# Mutations in a minibinder against Spirulina gamma-glutamylcyclotransferase

The target was gamma-glutamylcyclotransferase from Spirulina.

Target sequence: MVDLFVYGTLKPGEMNYAAYCGDRPHSFEPAWVWGQLFHLPRQGYPALTPGQEKVEGILFHFDDPEVLAAIDPLETYEEGRSPLLNEYERQRQEIFSPAGTTLGEAWIYIMALSRVMAHGGIWIPSGRWSGIDHPPKGLTGAGLA

Starting binder sequence: HLTKAERRHRLQKRVERELAKVEDLLSAVFLEARGAGDPDLTRRAQQALADLFVIQQKVIALFQQ

Predicted structure:
Amino acid sequence: MVDLFVYGTLKPGEMNYAAYCGDRPHSFEPAWVWGQLFHLPRQGYPALTPGQEKVEGILFHFDDPEVLAAIDPLETYEEGRSPLLNEYERQRQEIFSPAGTTLGEAWIYIMALSRVMAHGGIWIPSGRWSGIDHPPKGLTGAGLA
Amino acid sequence: HLTKAERRHRLQKRVERELAKVEDLLSAVFLEARGAGDPDLTRRAQQALADLFVIQQKVIALFQQ
């Protein structure tokens, strides 16, 4: 069992859900985490940084223990590699239901704020990202987190 | 008995650790400035964070020479 919180292109209905999540046995539910949410305009996908704002997303429950090995390359994350060489870092973090009760810990992909600022990240005060509000323009088609 | 290469590697790791602490401090300044409605400090913190990222990337290349 692997629990993964997502807030971007891997969410049900977003462009990478089918390819990376949809063909695997799973369930999901709405959830949120403490952080900050930014849109990366040149990349066309969001990033979550440490912070104290509510960031909304989806908590996945995967049966397949290999799911992170499939998703890590999409996030440009490699275990044991310097964090400075990874685009996102993977960590465990407490996840909350919409009512604010804990759902335990899950994996989450985060980005350092310095990297967000170097990418020209745009703060999303609502804490909700959608591909409809941020249609891809000139990106490679790979979605992240 | 550390070799020259081992001393350089230790220096690189120390520099990377200390730059990560600088990132933490600048991130705190950014968050406080934004919450306080200080647009000048917010903008300066944003630029400092972007510059720090470039420095962190160049440090990797520097220590590989």

All structures and binding outcomes below were predicted by computation; none was measured.

## 1. Position 27

Predicted binding after mutation of S to R at position 27 was far weaker than for the starting design, which remained the incumbent. On the binder's first helix, S27 had only grazed target L113. With arginine, the binder could not be placed confidently, possibly because a long, charged side chain did not fit beside that leucine.

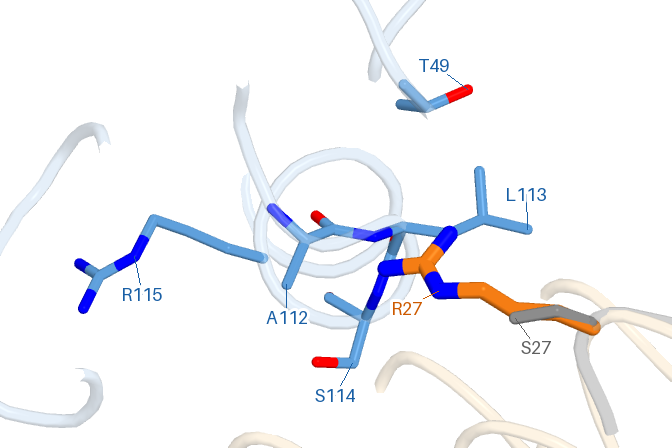
S (gray) to R (orange) at position 27, overlaid on the incumbent's pose, with target T49, A112, L113, S114 and R115 in blue. Throughout, dashed lines are the polar contacts of just the one model drawn; the text goes by what most predictions agree on, which may be fewer bonds.

## 2. Position 60

Where I was changed to K at position 60, predicted affinity fell sharply. I60, on the second helix, had rested against target L84 and L85. Lysine kept only L84, and binder E16 also lost its contact with L84. This pair of leucines probably suited a branched hydrocarbon better than a charged side chain.

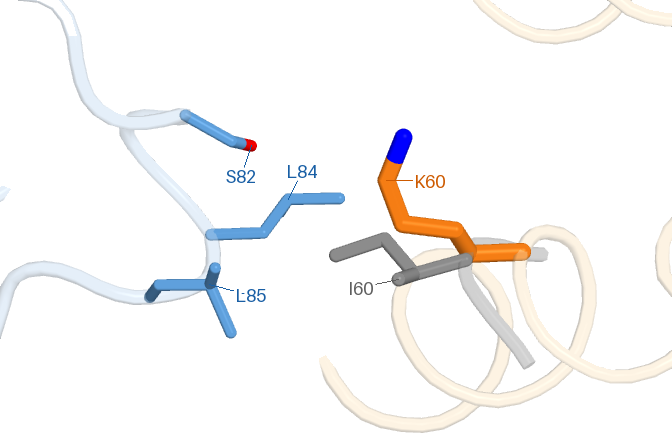
I to K at position 60, with target S82, L84 and L85.

## 3. Position 19

The candidate bearing L to F at position 19 was predicted to hold the target better than the incumbent, and replaced it. Neither side chain at this first-helix position touched the target steadily. Nearby, binder E16 exchanged its packing against target L84 for a hydrogen bond to S82. The larger ring may have adjusted how the helix sat, but no direct contact explained the gain.

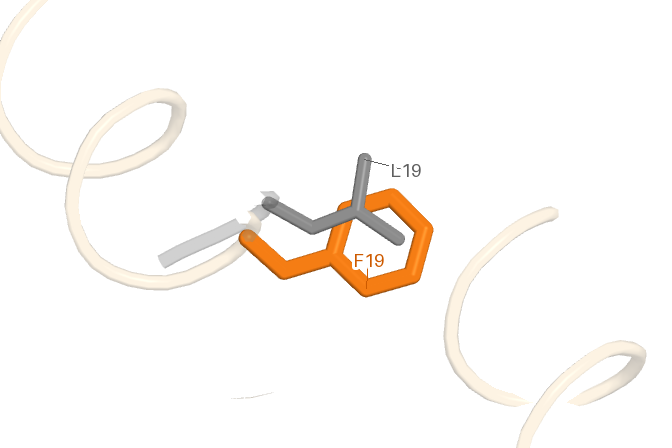
L to F at position 19, with no target residue close enough to show.

## 4. Positions 34, 49 and 60

Together, R to K at position 34, L to I at position 49 and I to F at position 60 greatly reduced predicted binding. Binder R34 had formed a hydrogen bond with target Q36 and a salt bridge with E53 while lying against W123. Binder L49 had contacted target L113, S114 and M117, and binder I60 had met target L85. No reliable bound arrangement emerged. Each mutation conserved charge or hydrophobicity, suggesting that shape mattered, though none could be blamed individually.

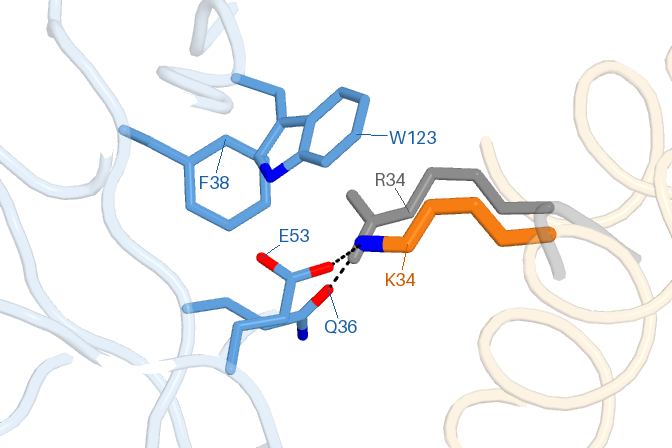
R to K at position 34, with target Q36, F38, E53 and W123.

## 5. Position 30

With F to Y at position 30, the binder was expected to bind about as before, and the mutation was not kept. F30, on the first helix, had packed against target L113 and M117. Tyrosine preserved those contacts and also reached target F38. Either aromatic ring appeared to suit this hydrophobic patch, and the added contact brought no evident benefit.

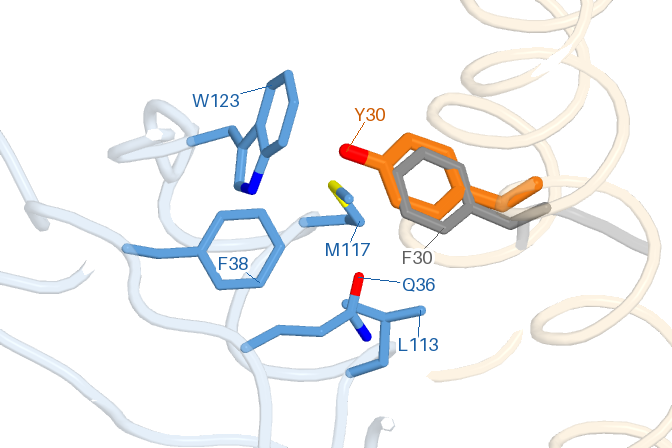
F to Y at position 30, with target Q36, F38, L113, M117 and W123.

## 6. Position 31

Following mutation of L to S at position 31, predicted binding was greatly reduced. L31, on the first helix, had leaned on target Q36, whereas the serine candidate had no dependable placement. Serine was probably too small and polar to replace the packing surface of leucine.

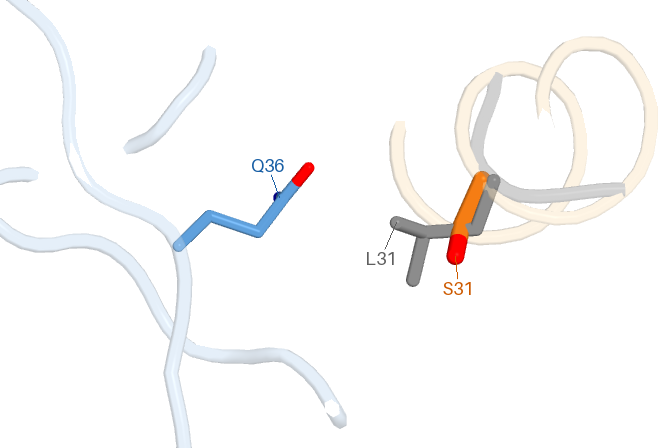
L to S at position 31, overlaid on the incumbent's pose, with target Q36.

## 7. Positions 30, 31 and 53

Binding after F to Y at position 30, L to M at position 31 and F to H at position 53 was predicted to be stronger, and this candidate became the incumbent. Y30 again added target F38, while M31 maintained the contact with target Q36. On the second helix, H53 lay against target S114, R115 and A118, as phenylalanine had.

Because Y30 alone had made little difference, the gain presumably involved M31, H53 or the combination. Flexible methionine might have fitted the target's glutamine better, and histidine might have suited its partly polar surroundings, but these effects were not separated.

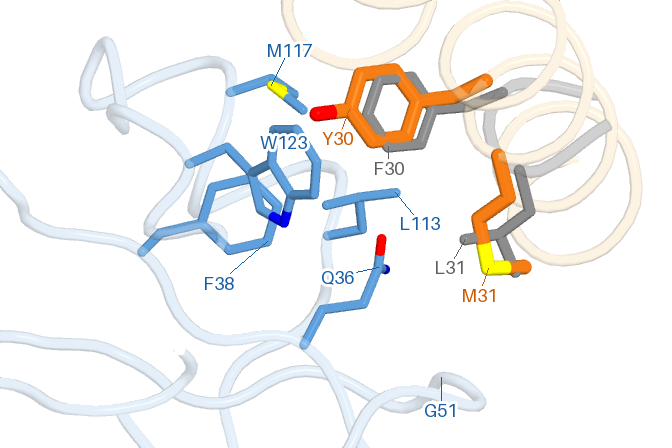
F to Y at position 30 and L to M at position 31, with target Q36, F38, G51, L113, M117 and W123.

## 8. Position 34

Where R was changed to Y at position 34, computed affinity dropped steeply. Tyrosine still touched target W123 but lost the hydrogen bond to Q36 and the salt bridge to E53. Binder Y30 and M31 also lost their respective contacts with target F38 and Q36. Arginine's charged, hydrogen-bonding tip therefore seemed to anchor this stretch of the first helix in a way that a neutral ring could not.

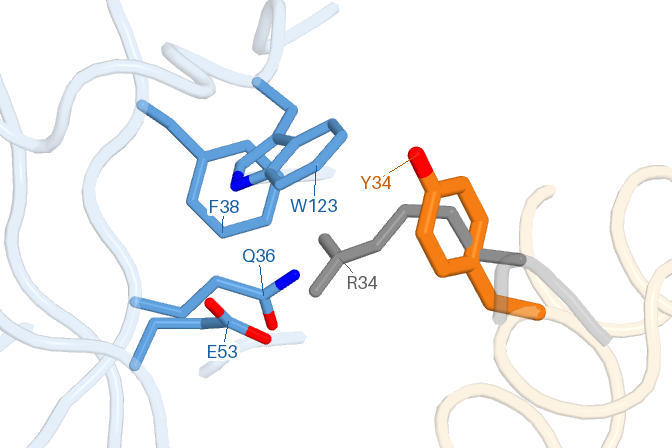
R to Y at position 34, with target Q36, F38, E53 and W123.

## 9. Position 49

The candidate bearing L to Q at position 49 was predicted to bind far worse than the incumbent. From the second helix, L49 had nestled against target L113, S114 and M117. With glutamine, no complex could be modelled with confidence. A polar amide was probably a poor partner for the target's leucine and methionine.

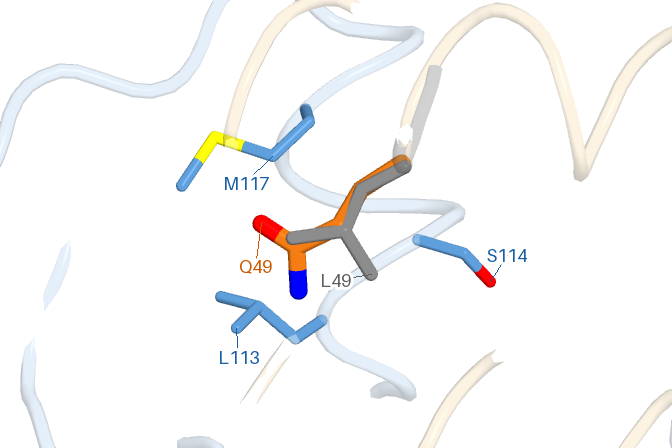
L to Q at position 49, overlaid on the incumbent's pose, with target L113, S114 and M117.

## 10. Positions 22, 39 and 57

In this binder, V to I at position 22, P to E at position 39 and Q to M at position 57 did not appreciably alter predicted binding, and none was retained. Positions 22 and 39 had no persistent target contact before or after. Binder Q57 had hydrogen-bonded to the backbone of target L84, and methionine packed against that residue instead. One interaction may have compensated for the other, although the accompanying mutations left this uncertain.

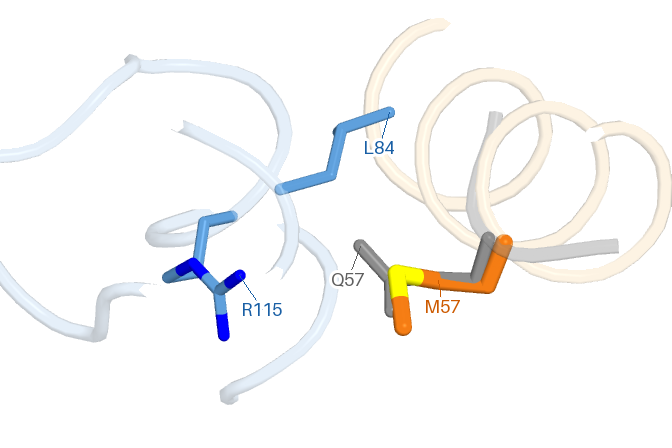
Q to M at position 57, with target L84 and R115.

## 11. Position 23

With E to I at position 23, the binder was expected to bind less avidly. E23, on the first helix, had hydrogen-bonded to the backbone of target L113 and S114 and to the S114 side chain. Isoleucine kept the packing against S114 but had no side-chain oxygen to accept hydrogen bonds, which likely accounted for the loss.

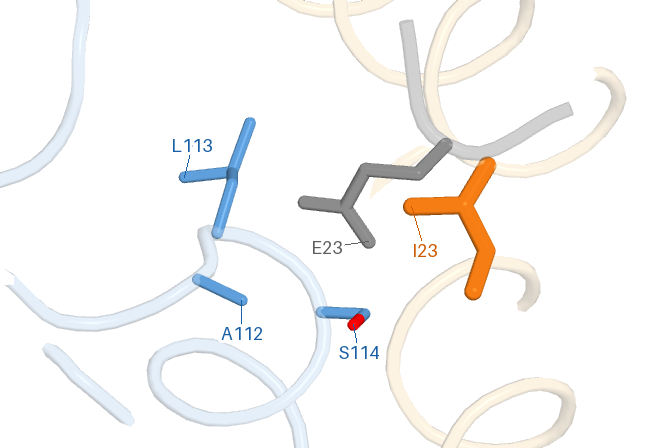
E to I at position 23, with target A112, L113 and S114.

## 12. Position 52

Following mutation of L to K at position 52, modelled binding was essentially unaltered, and the incumbent stood. L52, on the second helix, had only brushed target S114, whereas lysine formed a hydrogen bond to it. The cost of ordering and partly desolvating a flexible lysine may have offset the new bond.

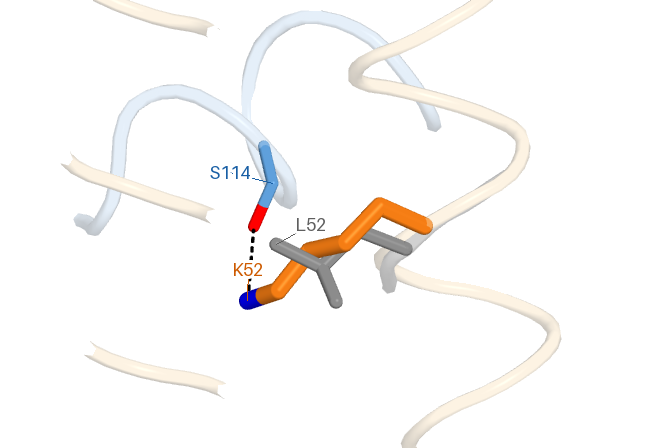
L to K at position 52, with target S114.

## 13. Positions 23, 30 and 56

Predicted binding after E to N at position 23, Y to R at position 30 and Q to L at position 56 was far weaker, and the binder adopted a different pose. Residue 23 left target L113 and S114 to hydrogen-bond with Q36. Residue 30 left target F38, L113 and M117 for a salt bridge with E53, packing against W123 and a hydrogen bond to the P125 backbone. Residue 56 moved from target L84 to L113 and M117.

Removing a polar anchor and an aromatic contact together may have undermined the original arrangement, although no single cause was isolated.

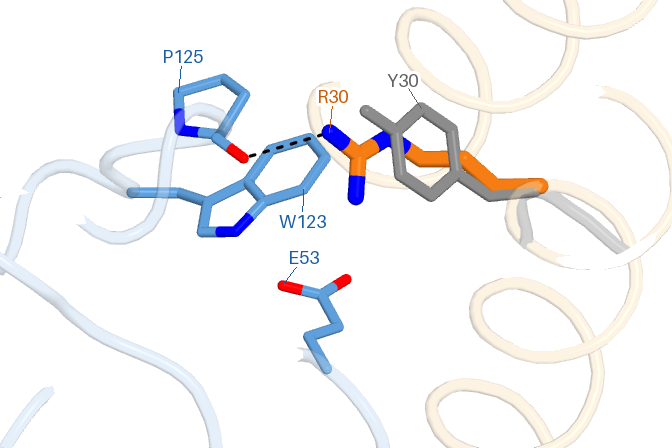
Y to R at position 30, with the incumbent overlaid on the new pose beside target E53, W123 and P125.

## 14. Position 24

Where D was changed to R at position 24, predicted affinity climbed, and the candidate became the incumbent. Neither residue at this first-helix site made lasting contact with the target, but binder E16 gained packing against target S82, P83 and L84. The charge reversal may have acted indirectly, through overall electrostatics or the seating of the helix; the contacts did not establish how.

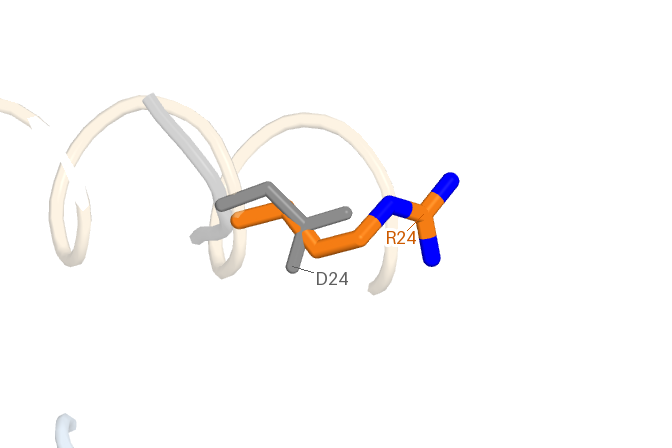
D to R at position 24, with no target residue close enough to show.

## 15. Position 56

The candidate bearing Q to W at position 56 was predicted to hold the target far less well than the incumbent. Q56, on the second helix, had packed against target L84 and hydrogen-bonded to S114. Tryptophan retained only L84, and binder E16 lost its packing against target S82, P83 and L84. Besides removing a polar link, the bulky ring may have disturbed the fit against that loop.

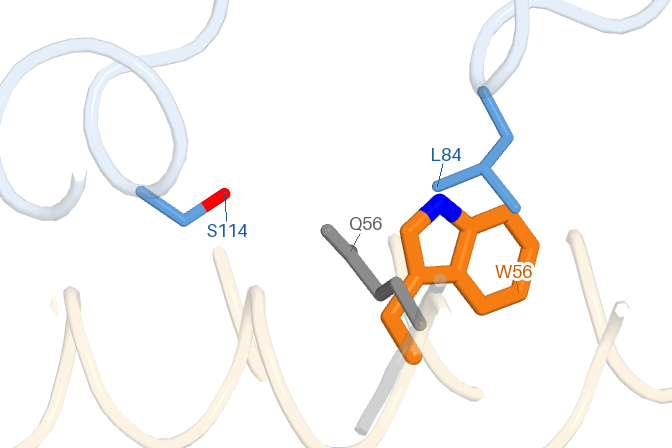
Q to W at position 56, with target L84 and S114.

## 16. Positions 31, 39 and 53

In combination, M to L at position 31, P to E at position 39 and H to F at position 53 reduced predicted binding. L31 only skimmed target Q36, against which methionine had packed. F53 kept histidine's contacts with target S114, R115 and A118, and position 39 still had no steady partner. Elsewhere, binder E16 lost packing against target S82 and P83, as did binder L52 against target S114.

The result agreed with candidate 7 in suggesting that M31, H53 or both were useful, although an effect of E39 could not be excluded.

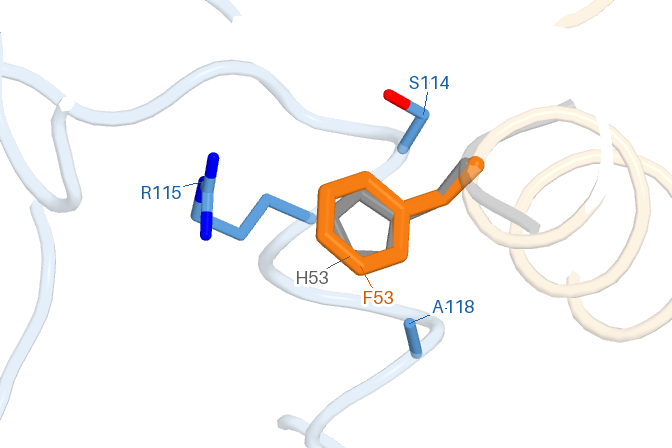
H to F at position 53, with target S114, R115 and A118.

## 17. Position 36

With A to Q at position 36, the binder was expected to bind much as before, and the mutation was not kept. Neither side chain at this first-helix position engaged the target consistently, which probably explained the tolerance.

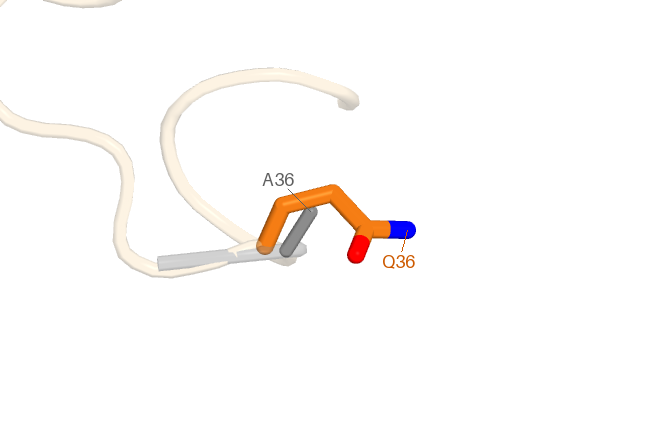
A to Q at binder position 36, with no target residue close enough to show.

## Final design and what the predictions favored

The best design was candidate 14, which carried F19, R24, Y30, M31 and H53 as its differences from the start. It was predicted to bind far better than the starting design, and its interface was modelled with confidence.

Final binder sequence: HLTKAERRHRLQKRVEREFAKVERLLSAVYMEARGAGDPDLTRRAQQALADLHVIQQKVIALFQQ

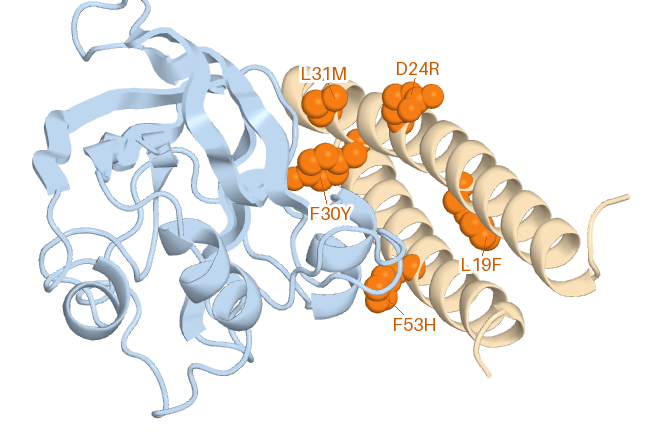
The final complex, with the target in pale blue, the binder in pale orange and side chains that differ from the start as orange spheres.

The predictions favored hydrophobic cover over target L113 and M117, supplied by leucine at binder position 49 and phenylalanine or tyrosine at position 30. They also favored specific polar anchors: glutamate at position 23 for the target backbone at L113 and S114, and arginine at position 34 for target Q36, E53 and W123. Methionine at position 31 and histidine at position 53 were preferred as a pair over leucine and phenylalanine.

At the target loop from S82 to L85, the favored arrangement had hydrophobic I60 against the leucines and Q56 linking target L84 to S114. Binder E16 and Q57 also met this loop, though neither was mutated alone. Binder F19 and R24 each improved predicted binding without steady target contact, so positions outside the interface mattered too.

The predictions argued against arginine at position 27, serine at 31, tyrosine at 34, glutamine at 49, tryptophan at 56, lysine at 60 and, less severely, isoleucine at 23. An added contact alone, as with Y30 or K52, did not raise predicted affinity. The designs that fared best preserved both the hydrophobic packing and the polar anchors around it.